# Replacements in a nanobody against a streptococcal UPF0342 protein

The target is UPF0342 protein HF992_08010 from Streptococcus.

Target sequence: MSENIYDLANHLERAIRKLPEYEAVASAKKEIEQNPEAATLFKEYTDFQAELQGLMQTGQLPSQDLQDRMKELSQRLEANAIVSNYLVKQQQLSVYLSDIERIVFKPLQDLI

Starting nanobody, numbered sequentially along its chain: EVQLVESGGGLVQAGGSLRLSCVASGIKYPLYFLAWYRQPPGNERDWVATIYKKSTNYADSVKGRFTVSRDNAKNTLYLQMNSLEPEDTATYYCWDFSNDIWGQGTLVTVSS

All structures and outcomes here are computed rather than measured, with each effect judged by comparing one predicted interface with another.

## Round 1

What does Y29K+Y32T, in the binder's CDR1 loop, do to the starting design?

It ranks worse, so the starting design remains the reference, the best design so far. Binder Y29 rests against target E78 and L87, while Y32 only grazes target Q91. The variant cannot be placed reliably on the target, leaving its contacts and each replacement's share of the loss unknown.

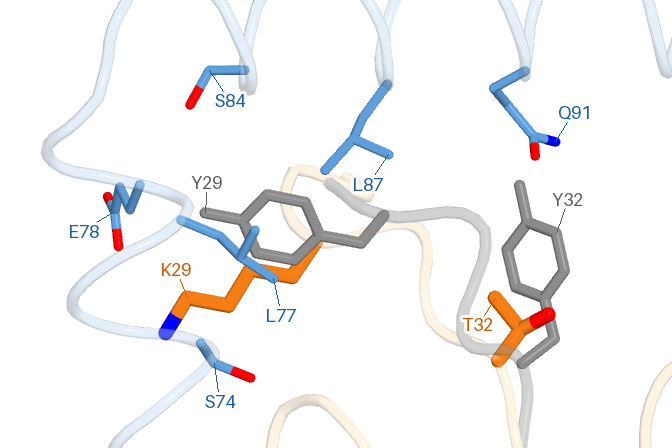
Y29K+Y32T near target E78, L87 and Q91, with old side chains in gray, new ones in orange and target residues in blue. These views use one predicted model apiece and draw its polar contacts as dashes; the text counts only contacts that most of the models share.

## Round 2

How does P30Y+F97M compare with the reference?

It ranks better, and both replacements carry forward. In CDR1, P30 lies against target L87, whereas Y30 meets target Q91. In CDR3, M97 keeps the phenylalanine's contacts with target P62, Q67 and M70 but gives up L66. Flexible methionine may fit this largely nonpolar patch more easily, though either replacement could account for the gain.

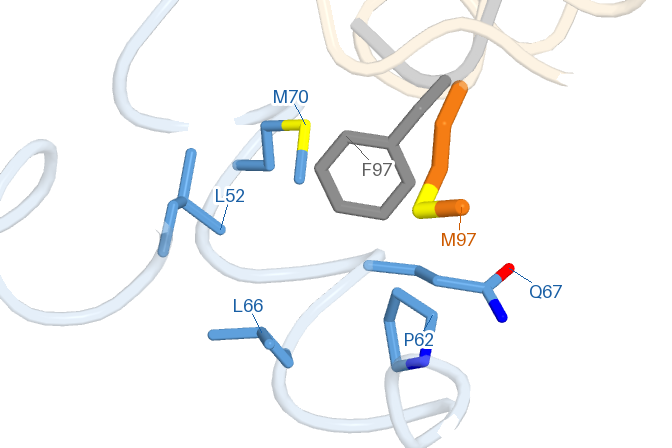
F97M among target P62, L66, Q67 and M70.

## Round 3

What follows from F33S+D100Y?

A far weaker binder is expected, and the reference stays. Binder F33 sits among target L52, M56, P62 and M70, while D100 only brushes target K71. No dependable pose emerges for the variant. Small, polar serine plausibly leaves that hydrophobic patch uncovered, although the bulky Y100 may also contribute.

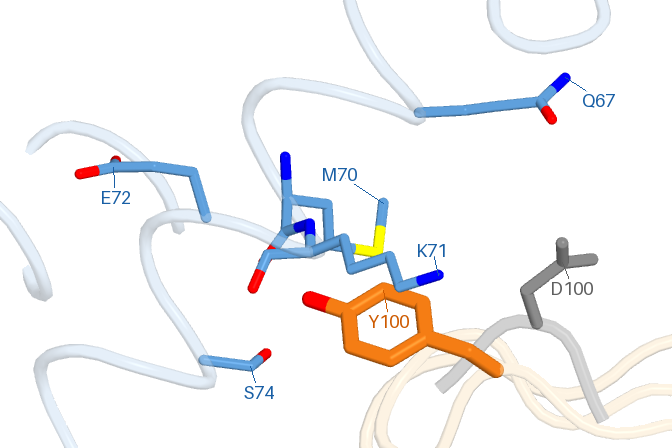
D100Y, overlaid on the earlier design's pose, near target Q67, M70 and K71.

## Round 4

Where does K28D+Y29L rank?

It ranks about the same and is not adopted. Binder K28 forms a salt bridge with target E78, whereas D28 merely skims target V88. Binder Y29 contacts target L77, E78, S84 and L87 and hydrogen-bonds to the E78 backbone, but L29 finds no lasting partner. Binder W95 gains contact with target P62, yet the contacts do not readily explain why these losses cost so little.

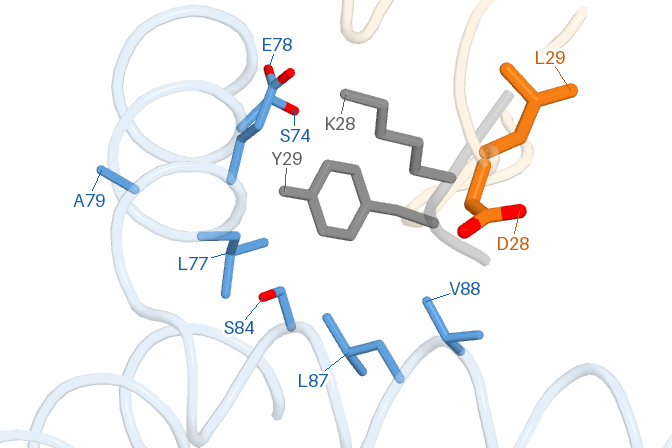
K28D+Y29L beside target L77, E78, S84, L87 and V88.

## Round 5

What is predicted for Y29F+Y52Q?

This pair ranks far worse and is dropped. In CDR2, Y52 lies along target Q49, L52, Q53 and M56, a helical surface that glutamine probably covers less well than a broad ring. F29 lacks the hydroxyl that likely bonds to the backbone of target E78. Either loss could matter, but the variant's placement is too uncertain to tell.

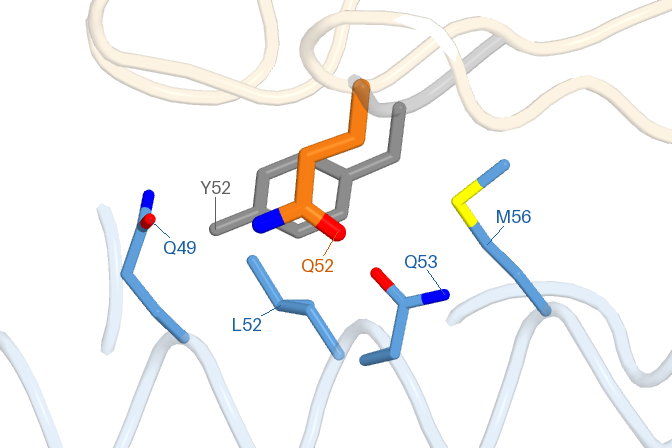
Y52Q beside target Q49, L52, Q53 and M56.

## Round 6

How does the binder fare with N57R+S98G?

It is expected to be a weaker binder, so the reference holds. In CDR2, R57 retains the asparagine's contacts with target M56 and G59 and adds a hydrogen bond to target Q57. In CDR3, S98 touches target M70, whereas G98 bonds through its backbone to target S74. These contacts do not explain the decline.

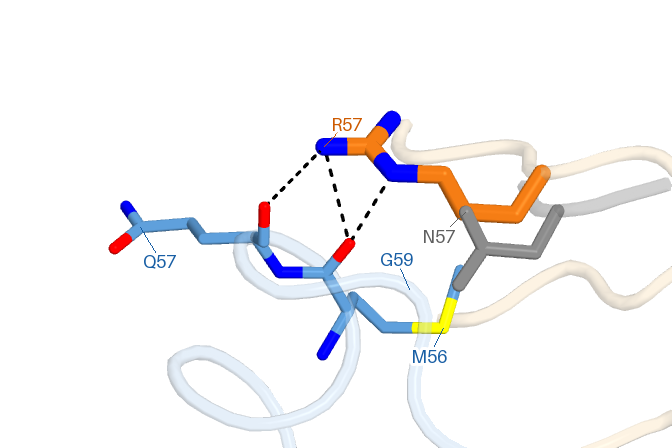
N57R beside target M56, Q57 and G59.

## Round 7

What happens with Y30G+K53P?

The variant ranks far worse and is set aside. Binder Y30 leans on target Q91, and K53 lightly touches target Q49 and Q53. With no reliable pose, the new contacts are unknown. Glycine loosens a backbone and proline restricts it, so altered loop shapes are one possible cause.

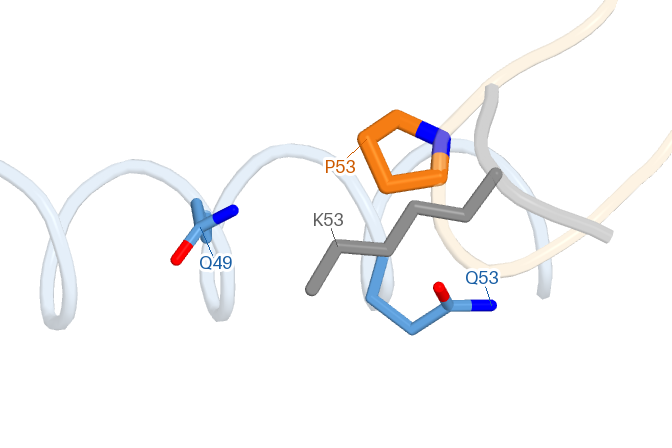
K53P, overlaid on the earlier design's pose, near target Q49 and Q53.

## Round 8

How does K53A+M97F affect the prediction?

A much weaker binder is expected, and neither replacement is kept. A53 loses the lysine's faint contacts with target Q49 and Q53. The restored F97 regains target L66 and adds a backbone hydrogen bond to target Q67, so added contacts do not guarantee a better design. The result fits a preference for methionine, but K53A is not ruled out as the cause.

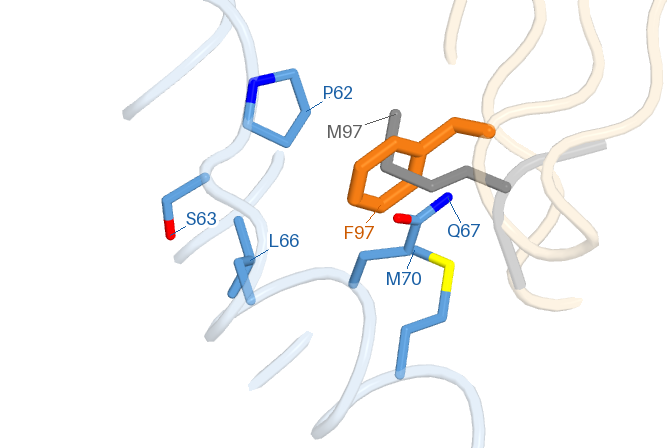
M97F among target P62, L66, Q67 and M70.

## Round 9

Where does F33I+Y52K stand against the reference?

It ranks far worse, leaving the reference unchanged. Binder F33 and Y52 both cover target L52 and M56, and the variant has no trustworthy pose. Removing both rings while bringing a charge toward these nonpolar side chains is a plausible cause.

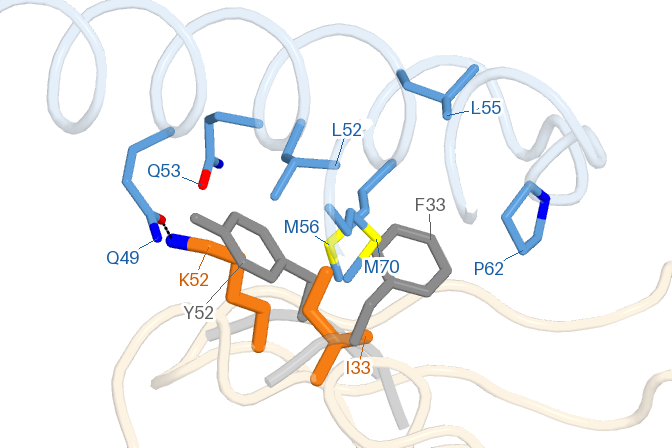
F33I+Y52K near target Q49, L52, Q53, M56 and P62.

## Round 10

What comes of L31N+N99R?

The design is expected to be a stronger binder and becomes the reference. Binder L31 rests on target Y45, whereas N31 just grazes target S74. Binder N99 has no steady partner, but R99 forms a salt bridge with target E78. Hydrogen bonds also appear from binder Y52 to target Q49, and from the backbones of binder Y30 and N72 to target Q91. The charge pairing is an appealing explanation, though its effect is not isolated.

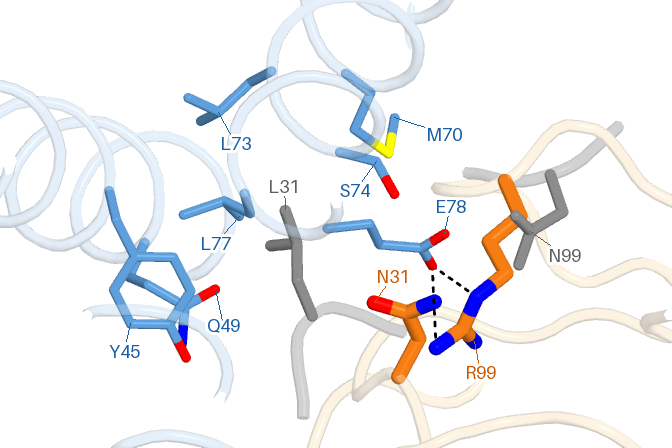
L31N+N99R near target Y45, S74 and E78.

## Round 11

How does Y29T+S98I rank?

It ranks far worse and is discarded. Binder Y29 spans target E78, L87 and V88, while the shorter T29 scarcely reaches target L87 and Q91. I98 meets target M70 more fully than serine does, but the binder's framework residues N72 and N75 lose their hydrogen bonds to target Q91. Loosening this side of the interface may outweigh the local gain.

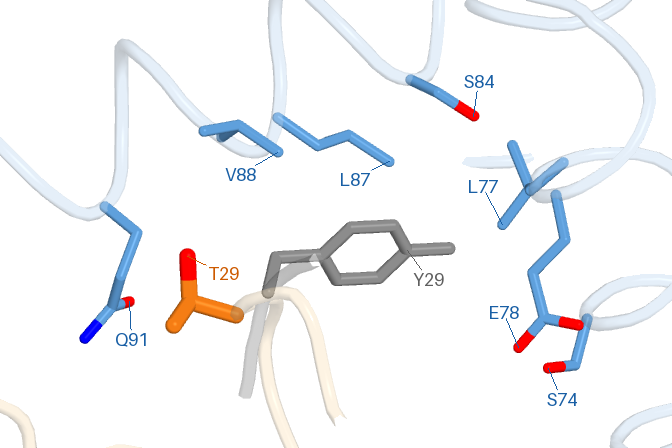
Y29T beside target E78, L87, V88 and Q91.

## Round 12

What is the effect of Y32D+K54R?

The pair ranks better and joins the reference. Binder Y32 hydrogen-bonds to target Q90, whereas D32 only brushes target Y45 and Q49. R54 preserves the lysine's salt bridge with target E101. Binder S98 regains target M70, while Y52 loses a hydrogen bond to target Q49. Arginine may pair with glutamate more favorably here, but the contacts give no clear reason for the gain.

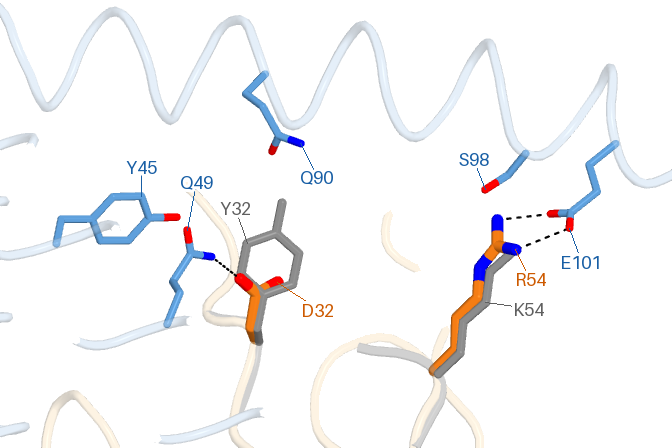
Y32D+K54R near target Y45, Q49, Q90 and E101.

## Round 13

What does Y30I+K53R do to the ranking?

The ranking is essentially unchanged, so the reference stays. I30 keeps the hydrogen bond to target Q91, which uses the binder's backbone and needs no ring. R53 hydrogen-bonds to target Q49, which lysine barely reaches. Losses elsewhere may offset this, including binder F33's contact with target M56 and binder S55's bond to target Q53.

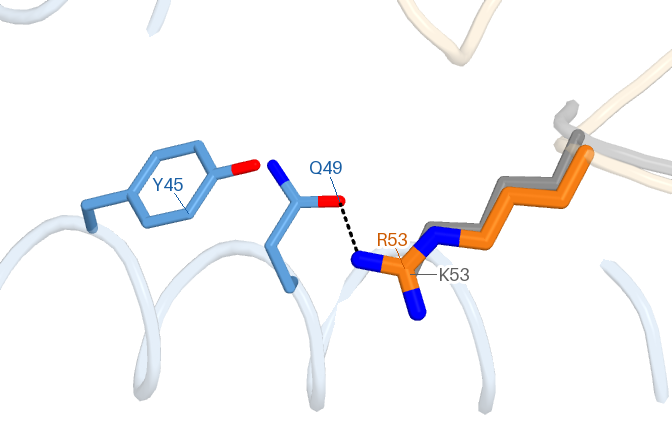
K53R beside target Y45 and Q49.

## Round 14

How does the design respond to F33L+R99G?

It is expected to be a far weaker binder and is not kept. Of target L52, M56, P62 and M70, all touched by binder F33, L33 retains only P62. G99 cannot form the salt bridge with target E78, and the backbones of binder Y30 and N72 lose their bonds to target Q91. Reduced nonpolar coverage and lost charge pairing may both count.

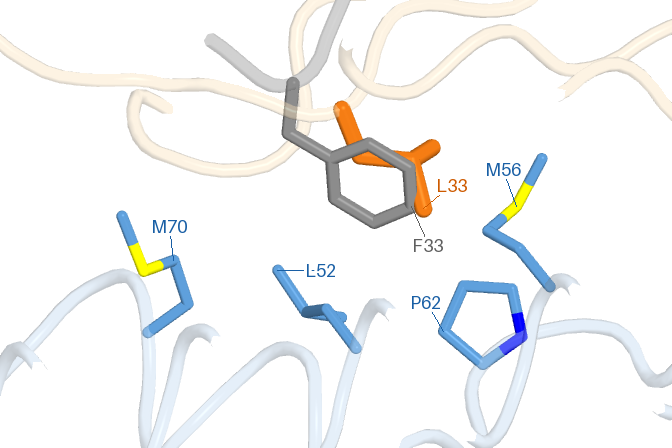
F33L among target L52, M56, P62 and M70.

## Round 15

Where does Y30I+F33Y place?

It ranks better and becomes the reference. I30 maintains the backbone bond to target Q91. Y33 keeps a ring against target L52 and P62 but lets go of M56 and M70. Meanwhile, binder M97 reaches target L52, binder W95 meets target P62, and binder Y52 regains a bond to target Q49. Since I30 also appears in the neutral round 13, Y33 is the likelier contributor, though neither is tested alone.

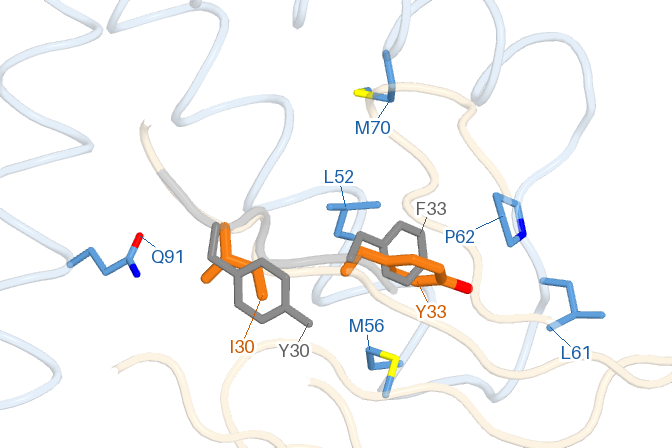
Y30I+F33Y near target L52, M56, P62 and Q91.

## Round 16

What is expected of Y29G+S55R?

A far weaker binder is predicted, so the reference stands. Binder Y29 covers target E78, L87 and V88, while G29 makes only glancing contact with L87. R55 lies against target M56 and Q57, where serine only skims M56. However, hydrogen bonds from binder I30 to target Q91 and binder Y52 to target Q49 disappear, suggesting a disturbance beyond the replaced residues.

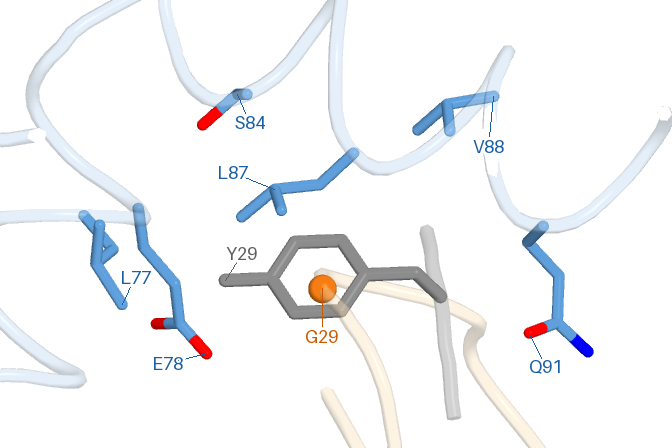
Y29G beside target E78, L87 and V88.

## Round 17

How does Y29F+M97W turn out?

It ranks far worse and is rejected. F29 holds none of the tyrosine's contacts steadily. W97 keeps methionine's partners, target F48, L52, P62, Q67 and M70, and adds L66 and a backbone bond to Q67. Yet the binder shifts, and its I30 and Y52 lose their bonds to target Q91 and Q49, respectively. Tryptophan's bulk or the missing hydroxyl at position 29 could drive that movement.

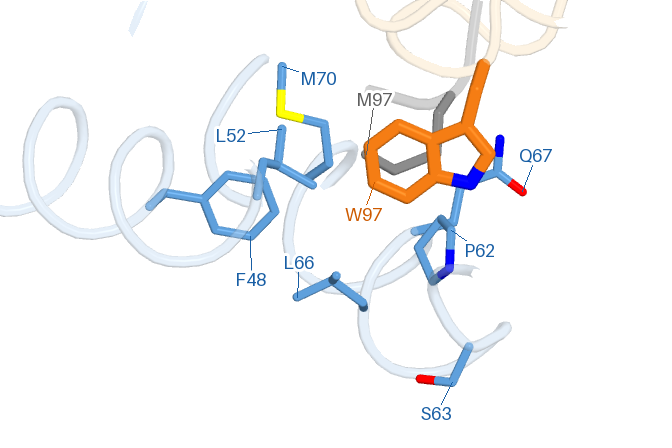
M97W among target F48, L52, P62, L66, Q67 and M70.

## Round 18

What results from Y52R+N57I?

The variant is expected to be a much weaker binder and is not adopted. R52 still hydrogen-bonds to target Q49 and adds a bond to target Q53, but loses the ring's close fit against Q49. I57 touches target M56 and G59 without asparagine's bond to the M56 backbone. Binder Y29 also parts from target E78. Added polar bonding may be a poor substitute for the original fit.

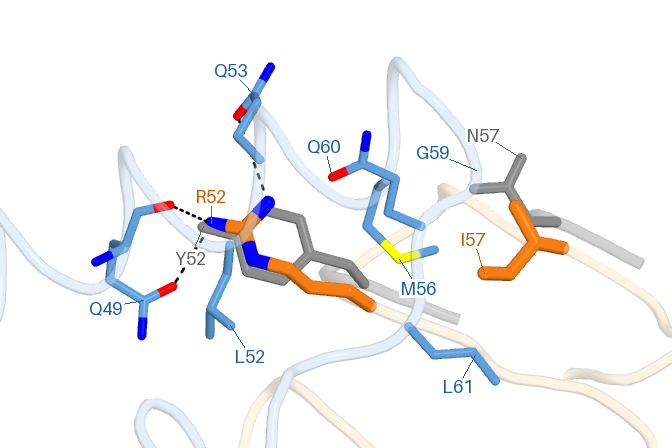
Y52R+N57I near target Q49, L52, Q53, M56 and G59.

## The final design and what the target favors

The overall best is the design from round 15, which ranks far better than the start and has a confidently predicted interface. It carries P30I+L31N+Y32D+F33Y+K54R+F97M+N99R.

Final sequence: EVQLVESGGGLVQAGGSLRLSCVASGIKYINDYLAWYRQPPGNERDWVATIYKRSTNYADSVKGRFTVSRDNAKNTLYLQMNSLEPEDTATYYCWDMSRDIWGQGTLVTVSS

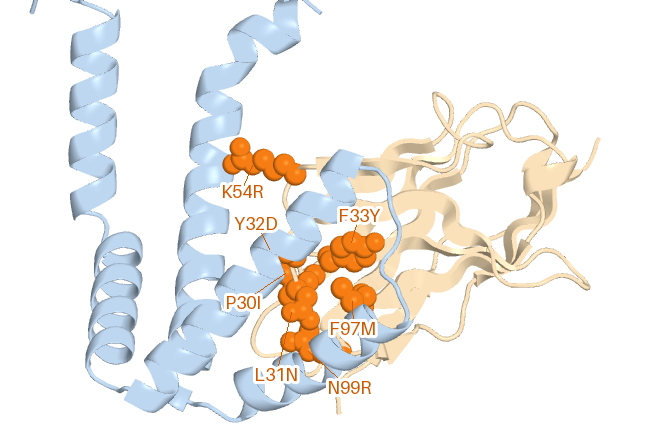
The whole final complex, with the target in pale blue, the binder in pale orange and side chains that differ from the start as orange spheres.

Because the replacements come in pairs, preferences at single positions are inferences. The predictions favor covering the target's nonpolar surface around L52, M56, P62 and M70 with an aromatic ring at binder position 33, tyrosine at 52 and flexible methionine at 97, supported by binder W47, T50 and W95.

Around that core, they favor complementary charges: binder R54 with target E101, binder R99 with target E78, and binder D100 with target K71. They also favor keeping the hydrogen bonds from binder N57 to the backbone of target M56, and from binder I30, N72 and N75 to target Q91. Tyrosine is the safest choice at binder position 29, against target E78, L87 and V88, although leucine is tolerated alongside K28D.

The predictions argue against nonaromatic residues at binder positions 33 and 52, large rings at 97, and new glycines in the contacting loops. They also disfavor gaining a local contact at the expense of the hydrogen bonds to target Q49 and Q91.